# Editing a minibinder against an Impact N-terminal domain-containing protein

The target is an Impact N-terminal domain-containing protein from the Parcubacteria group, and the sequence used here may represent a single domain of it.

Target sequence: MNIIKNEKSSQVEAKHSKFLGFAFYVDKSEQVKAILESFEAKYQGAKHIVYAYRFLEGGVLREKFDNDKEPVGSAGQPILYLLQKKEVMNCLIVVVRYFGGTLLGTGGLVRAYTAAAQGTLEENL

Its binding site is largely helical, with a loop alongside. The binder is a helical miniprotein of 86 residues.

Starting design: SEDDARVEGFMTVVEAFHMMLRGKDEEATKRKIREILKKLPVQTLRHAKDLAEWYVDQIEKSGAERDKRKFEAVLEVVKEVLGEAE

Backbone model:
Amino acid sequence: MNIIKNEKSSQVEAKHSKFLGFAFYVDKSEQVKAILESFEAKYQGAKHIVYAYRFLEGGVLREKFDNDKEPVGSAGQPILYLLQKKEVMNCLIVVVRYFGGTLLGTGGLVRAYTAAAQGTLEENL
Amino acid sequence: SEDDARVEGFMTVVEAFHMMLRGKDEEATKRKIREILKKLPVQTLRHAKDLAEWYVDQIEKSGAERDKRKFEAVLEVVKEVLGEAE
């Protein structure tokens, strides 16, 4: 079980799209809700606000992802999978995407979302 | 690297899944997916198998039965190609 050391951010650029990653320590559903509401307010110009989390709340494992209308399997699922494979606990990762005018395809999205999420965890576990 | 193989496996499985969603002829689509998978290193194919299995499990939570069957079809092709390569 790995806990993030810092609430780190990252940035990835692919075909002019920007992917801004953010990692948060969370151990309550209310914290997740508050963070996501703040992102919706702050990043209204974003094309997608994607997220995934894993945390224990009262001994109960909470896991979720949200693609925010990105193609199935291309965004939130890669992030949740990364959290699971690296055994990260009590973490919410949010990735904000601004569209850059060039389509990436589903493989390109997987790569970009994974890279943004991985950047928040690099040297941080 | 192991991380690169994992990401490549991930990209390939998701692309194959979307090929299955868009394809009108499942057997023709599987043949195309098979040709793509044959070009991958065995290490990448092992990650692709693990990921396809993971997606089948995770997609049940969404209630998308059709999506689950499409990932199962991808998993079947991955297992066939991996079995031939090992």
């Amino acid at each position: 079980m790995n806990i993030i050391k810092n609430e780190k951010s990252s940035q990835v650029e692919a075909k002019h799209s920007k992917f801004l990653g953010f990692a948060f320590y969370v151990d309550k559903s209310e914290q997740v809700k508050a963070i996501l509401e703040s992102f919706e307010a702050k990043y209204q110009g974003a094309k997608h606000i994607v997220y995934a989390y894993r945390f224990l709340e009262g001994g109960v494992l909470r896991e979720k992802f949200d693609n925010d209308k990105e193609p199935v399997g291309s965004a939130g699922q890669p992030i949740l999978y990364l959290l699971q494979k690296k055994e990260v606990m009590n973490c919410l990762i949010v990735v904000v995407r601004y569209f850059g005018g060039t389509l990436l395809g589903t493989g390109g999205l997987v790569r970009a979302y994974t890279a943004a999420a991985q950047g928040t965890l690099e040297e941080n576990l | 690297s192991e991380d690169d193989a994992r990401v490549e496996g991930f990209m390939t499985v998701v692309e194959a899944f979307h090929m299955m969603l868009r394809g009108k002829d499942e057997e023709a689509t599987k043949r195309k997916i098979r040709e793509i998978l044959k070009k991958l290193p065995v290490q990448t194919l092992r990650h692709a198998k693990d990921l396809a299995e993971w997606y089948v499990d995770q997609i049940e939570k969404s209630g998308a039965e059709r999506d689950k069957r499409k990932f199962e079809a991808v998993l079947e092709v991955v297992k066939e190609v991996l079995g031939e390569a090992e």

On the target, the loop runs from Pro71 to Ser74. One helical stretch presents Gln77, Pro78, Leu80, Tyr81, Gln84, Lys85 and Lys86, and another includes Thr106, Gly107, Val110 and Arg111. The starting binder meets this surface with Arg6, Phe10, Met11, Val14, Glu15, Phe17 and His18 from helix 1, and with Leu51, Trp54 and Tyr55 from helix 3.

All structures and effects on binding described here are computed predictions, not laboratory measurements. Each variant makes one edit to the running best, initially the starting design, and is ranked against it.

## Tryptophan in place of Leu51

For tryptophan in place of Leu51, the predicted outcome is a large loss of affinity. The leucine, on helix 3, rests against the target's Tyr81, whereas the tryptophan variant cannot be placed reliably on the target. A plausible inference is that the indole ring needs more room than this position offers.

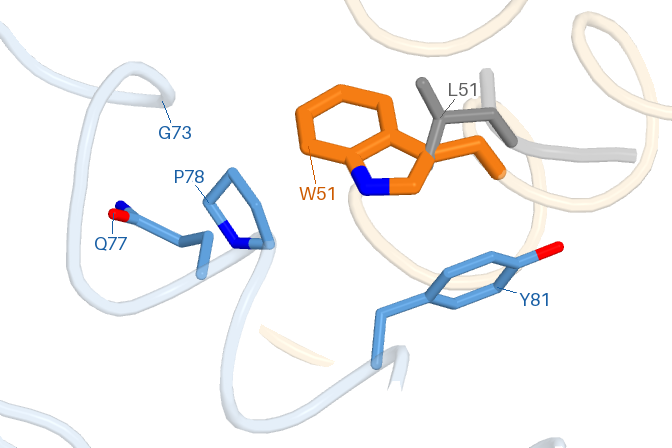
Tryptophan (orange) in place of Leu51 (gray), with the target's Gly73, Gln77, Pro78 and Tyr81 in blue. The close-ups each come from a single predicted structure, whose polar contacts are dashed; the text goes by what most predictions agree on, which may be fewer bonds.

## Isoleucine in place of Trp54

Swapping in isoleucine in place of Trp54 is expected to leave the design a weaker binder. The tryptophan lies across the target's Gln77, Leu80, Tyr81 and Gln84 and hydrogen bonds to Gln84. Isoleucine reaches only Tyr81 and Gln84, and its side chain cannot hydrogen bond. Elsewhere the binder's His47 and Asp50 gain contacts while Glu15 and Phe17 lose theirs, suggesting that the whole binder shifts.

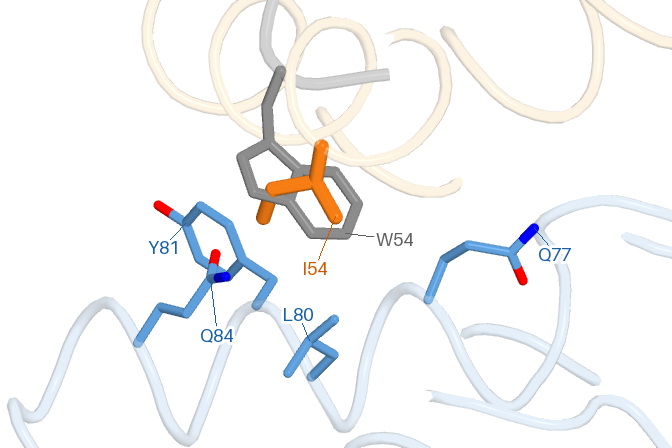
Isoleucine in place of Trp54, with the target's Gln77, Leu80, Tyr81 and Gln84.

## Serine in place of Tyr55

The computed binding call for serine in place of Tyr55 is a large loss. The tyrosine touches the target's Gly73 and Gln77 and hydrogen bonds to the Gly73 backbone. With serine, no dependable bound arrangement emerges. The edit removes both the ring's bulk and the hydroxyl's long reach, so this variant alone cannot tell which matters.

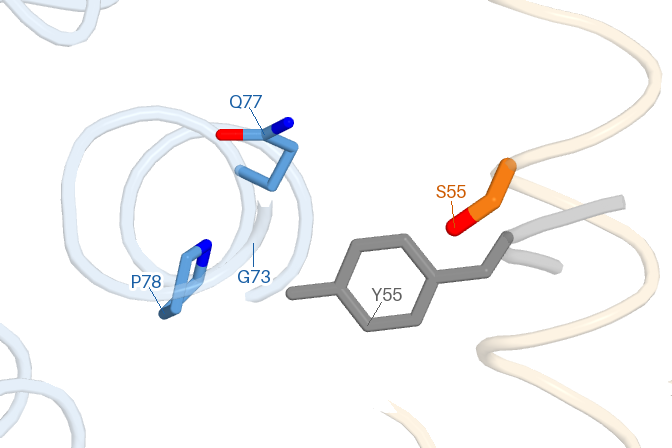
Serine in place of Tyr55, with the target's Gly73, Gln77 and Pro78.

## Tyrosine in place of His18

The variant with tyrosine in place of His18 is predicted to bind far less avidly than the running best. The histidine, on helix 1, fits against the target's Pro71 and Thr106 and hydrogen bonds to the backbone of Val72. The tyrosine variant's position on the target is uncertain, perhaps because the longer side chain cannot reproduce that geometry.

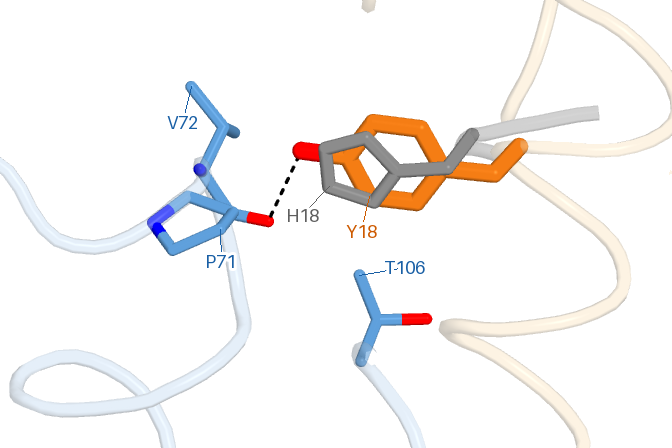
Tyrosine in place of His18, with the target's Pro71, Val72 and Thr106.

## Asparagine in place of Glu15

For asparagine in place of Glu15, the predicted outcome is a loss of affinity. The glutamate lies against the target's Gly107 and hydrogen bonds to its backbone. Asparagine keeps that bond and adds one to the target's Thr106, but gives up the packing and the negative charge. An added hydrogen bond need not improve a design.

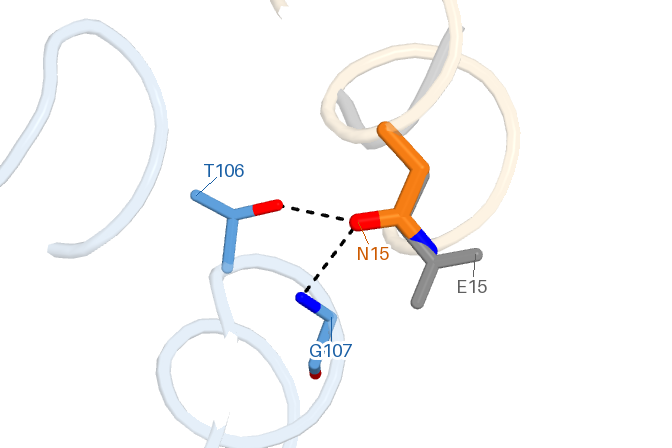
Asparagine in place of Glu15, with the target's Thr106 and Gly107.

## Alanine in place of Leu51

Swapping in alanine in place of Leu51 is expected to make the design a stronger binder. Alanine only grazes the target's Tyr81, against which leucine sits fully. Meanwhile the binder's Asp3 gains a salt bridge to the target's Lys86 and its Arg6 reaches the target's Lys85, although its Phe10 leaves the target's Val110. The small side chain may let the helices settle more comfortably. Ala51 is carried forward in the new running best.

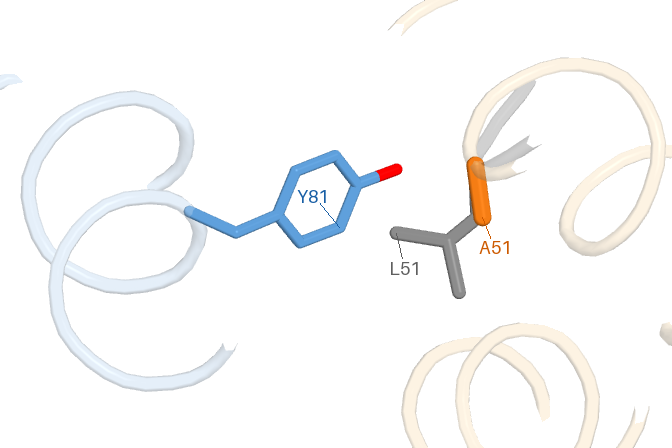
Alanine in place of Leu51, with the target's Tyr81.

## Methionine in place of Ala51

The computed binding call for methionine in place of Ala51 is a loss. Methionine restores packing against the target's Tyr81, and the binder's Phe10 returns to the target's Val110, but the binder's Arg6 loses the target's Lys85. This partial return to the leucine pattern suggests that even flexible bulk is a burden here.

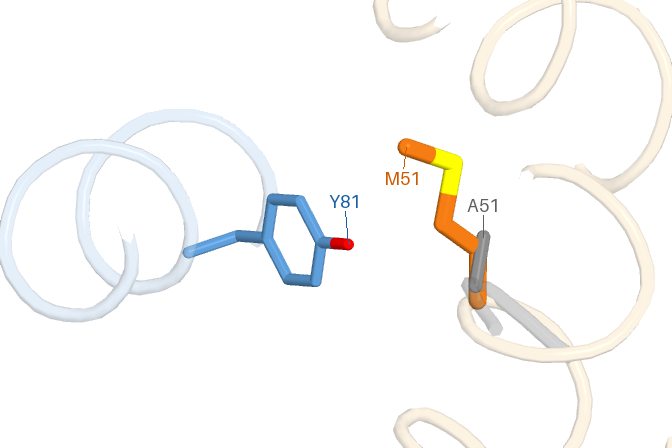
Methionine in place of Ala51, with the target's Tyr81.

## Isoleucine in place of Trp54, alongside Ala51

With Ala51 present, the variant with isoleucine in place of Trp54 is predicted to bind far less avidly than the running best. The indole's broad contact with the target helix and its hydrogen bond to Gln84 are removed, and this time no convincing complex results. Alanine at position 51 evidently does not make the tryptophan dispensable.

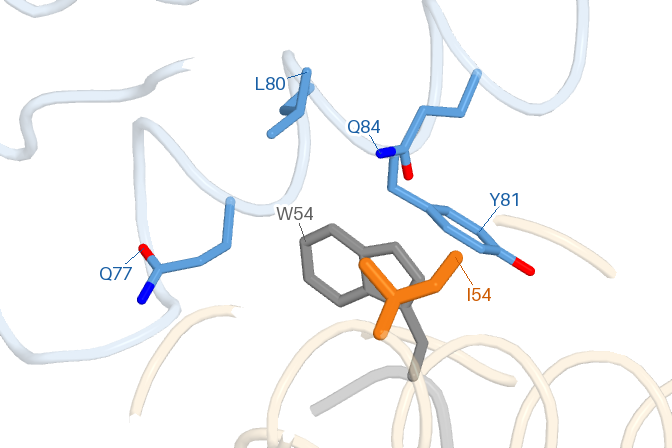
Isoleucine in place of Trp54, with the target's Gln77, Leu80, Tyr81 and Gln84.

## Tyrosine in place of Phe10

For tyrosine in place of Phe10, the predicted outcome is essentially no change in affinity. Both rings sit against the target's Pro78 and Tyr81, and tyrosine also reaches Val110. The binder's Asp50 gains a hydrogen bond to the target's Tyr81 and a salt bridge to its Lys85. These additions bring no clear advantage, and Phe10 stays.

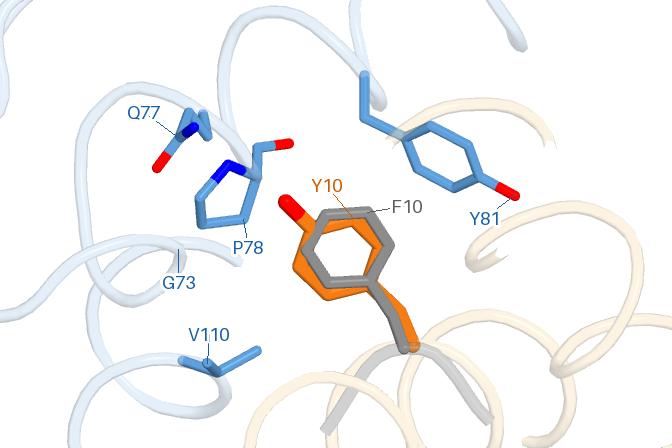
Tyrosine in place of Phe10, with target residues including Pro78, Tyr81 and Val110.

## Methionine in place of Phe17

Swapping in methionine in place of Phe17 is expected to leave a much weaker binder. The phenylalanine covers Val72 in the target's loop, whereas methionine makes no lasting contact with the target. The binder's Asp50 again engages the target's Tyr81 and Lys85, without making up the difference. A rigid ring probably covers the valine better than a flexible chain does.

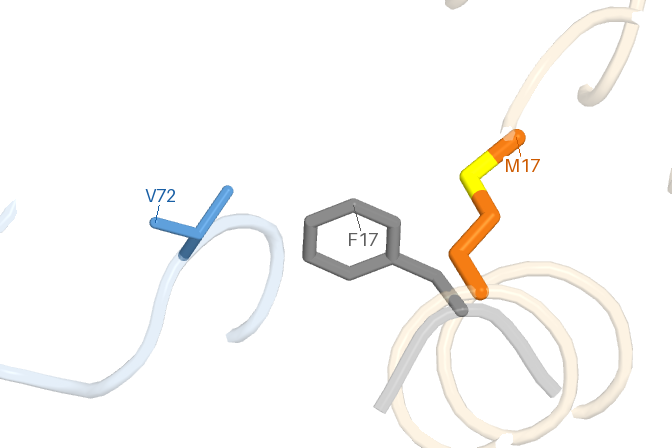
Methionine in place of Phe17, with the target's Val72.

## Arginine in place of Ala51

The computed binding call for arginine in place of Ala51 is a large loss. Arginine lies against the target's Tyr81 and hydrogen bonds to it, and the binder's Phe10 regains the target's Val110. However, the binder's Arg6 loses Tyr81, and its Asp3 loses the salt bridge to the target's Lys86. The long, charged side chain appears to make its contacts at the expense of helix 1.

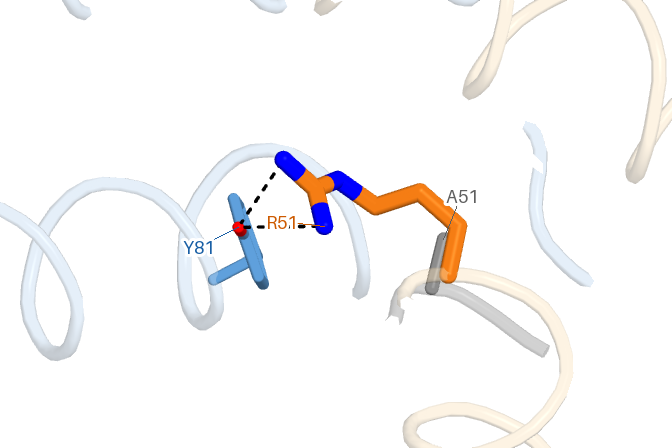
Arginine in place of Ala51, with the target's Tyr81.

## Tyrosine in place of Met11

The variant with tyrosine in place of Met11 is predicted to bind less avidly than the running best. Both side chains meet the target's Gly107, Val110 and Arg111. Farther along helix 1, Val14 gains the target's Thr106 while His18 loses the target's Pro71, so the bulky ring may be nudging the helix out of position.

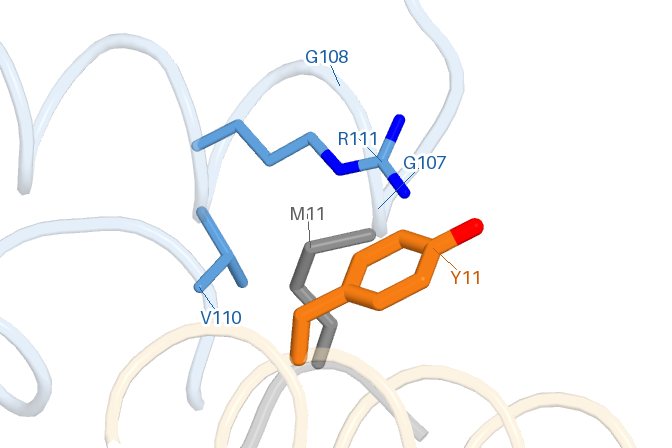
Tyrosine in place of Met11, with the target's Gly107, Gly108, Val110 and Arg111.

## Leucine in place of His18

For leucine in place of His18, the predicted outcome is a large loss of affinity. Leucine is roughly the size of histidine but cannot hydrogen bond to the backbone of the target's Val72, and the variant finds no well-defined seat. Together with the tyrosine result, this suggests that the position needs both compactness and a well-placed polar atom.

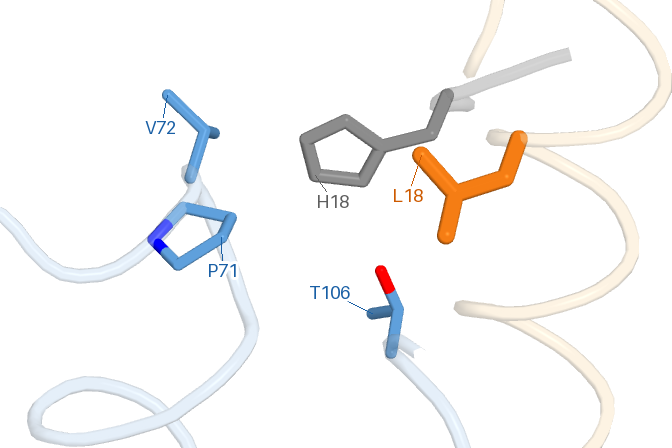
Leucine in place of His18, with the target's Pro71, Val72 and Thr106.

## Isoleucine in place of Arg6

Swapping in isoleucine in place of Arg6 is expected to weaken binding. Arginine stretches along the target's Tyr81 and Lys85, which the shorter, branched isoleucine scarcely reaches. Length seems to count here, a reminder that a charged side chain can also supply packing surface.

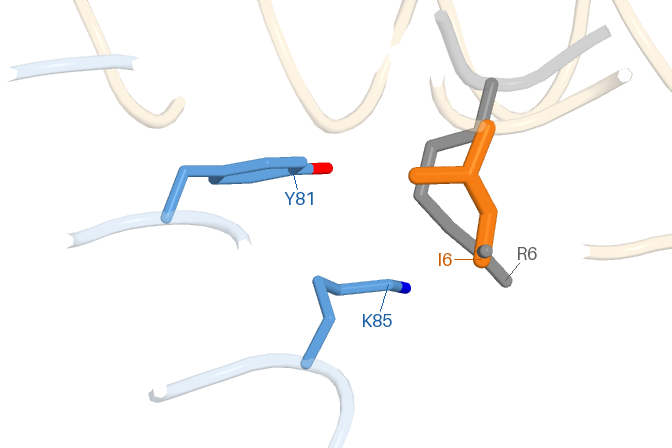
Isoleucine in place of Arg6, with the target's Tyr81 and Lys85.

## Tyrosine in place of Phe17

The computed binding call for tyrosine in place of Phe17 is no appreciable change. Tyrosine keeps the contact with the target's Val72 that methionine loses, supporting the inference that the aromatic ring is the useful feature. The running best retains Phe17.

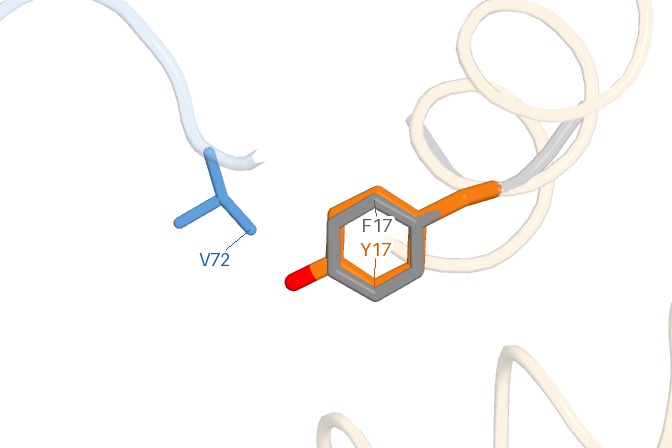
Tyrosine in place of Phe17, with the target's Val72.

## Asparagine in place of Glu15, alongside Ala51

With Ala51 present, the variant with asparagine in place of Glu15 is predicted to bind about as well as the running best. As before, asparagine keeps the backbone hydrogen bond to the target's Gly107 and trades packing there for a bond to Thr106. These contacts do not explain why the edit is costly in the starting design but neutral here. Glu15 stays.

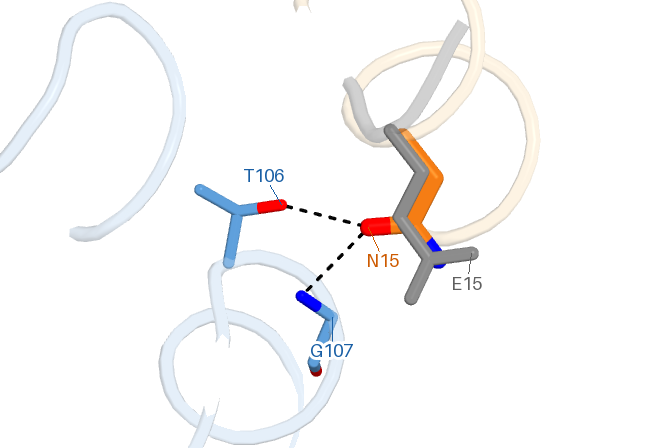
Asparagine in place of Glu15, with the target's Thr106 and Gly107.

## Alanine in place of Met11

For alanine in place of Met11, the predicted outcome is a large gain of affinity. Alanine touches the same target residues, Gly107, Val110 and Arg111, so the contacts alone do not explain the gain. Because glycine has no side chain, a helix can approach it closely, and a methyl group may suit that approach better than methionine or tyrosine. Ala11 joins Ala51 in the running best.

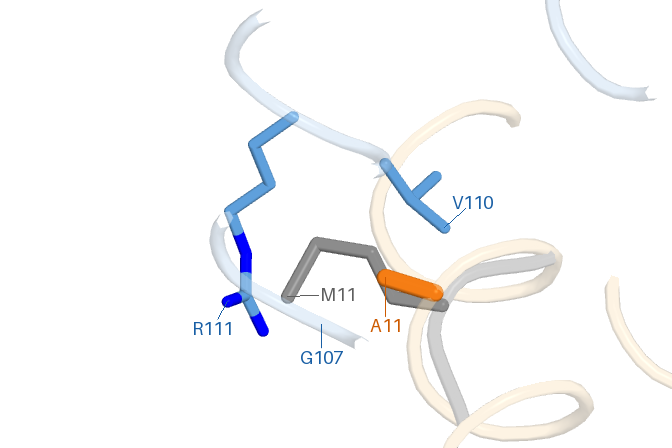
Alanine in place of Met11, with the target's Gly107, Val110 and Arg111.

## Leucine in place of Tyr55

Swapping in leucine in place of Tyr55 is expected to yield a stronger binder. Leucine stays against the target's Gln77 but gives up Gly73, including the hydrogen bond. The binder's Gln58 now touches the target's Phe65 and hydrogen bonds to Gln77, and the binder's Phe10 regains the target's Val110. A close approach of like charges, between binder Arg6 and target Lys86, also disappears. The serine variant, though made in a different background, may therefore have lacked nonpolar bulk more than a hydrogen bond. Leu55 is carried forward.

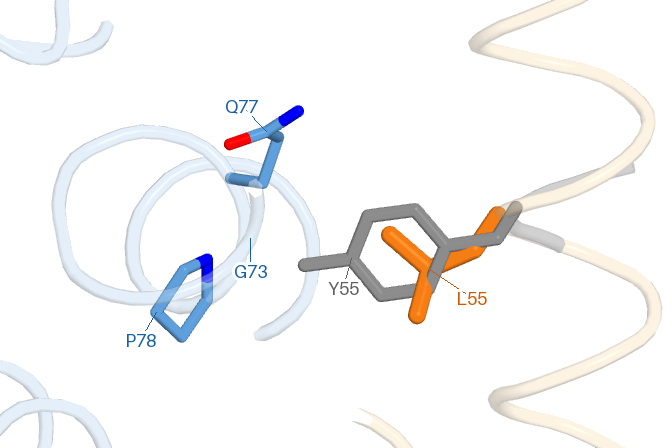
Leucine in place of Tyr55, with the target's Gly73, Gln77 and Pro78.

## The final design and what the target wants

The best design overall has alanine in place of Met11, alanine in place of Leu51 and leucine in place of Tyr55. It is predicted to bind far better than the starting design, and its interface is modelled with confidence.

Final design: SEDDARVEGFATVVEAFHMMLRGKDEEATKRKIREILKKLPVQTLRHAKDAAEWLVDQIEKSGAERDKRKFEAVLEVVKEVLGEAE

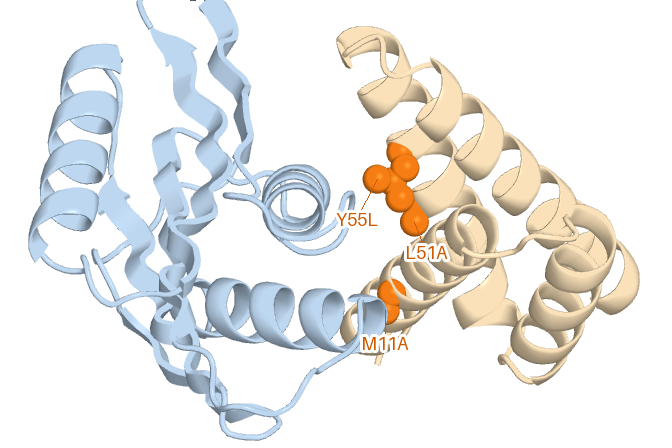
The final complex, with the target in pale blue, the binder in pale orange and the binder's Ala11, Ala51 and Leu55 side chains as orange spheres.

The predictions favor a binder anchored by Trp54 across the target's Tyr81 helix, by His18 at the backbone of the target's Val72, and by an aromatic ring at position 17 over that valine. Phenylalanine and tyrosine serve about equally at binder positions 10 and 17. Position 6 favors the reach of arginine, and position 55 favors leucine over tyrosine. In the final model, acidic binder residues also complement the target's positive charges: Asp3 pairs with Lys86, Asp50 with Lys85, and Glu8 and Glu15 with Arg111. Of these only Glu15 is varied, and its value depends on the background.

At binder positions 11 and 51, facing the target's Gly107 and Tyr81 respectively, the predictions favor alanine over every larger residue tried. They argue against adding bulk at either position, replacing His18 or Trp54, removing the ring at position 17, or shrinking position 55 to serine.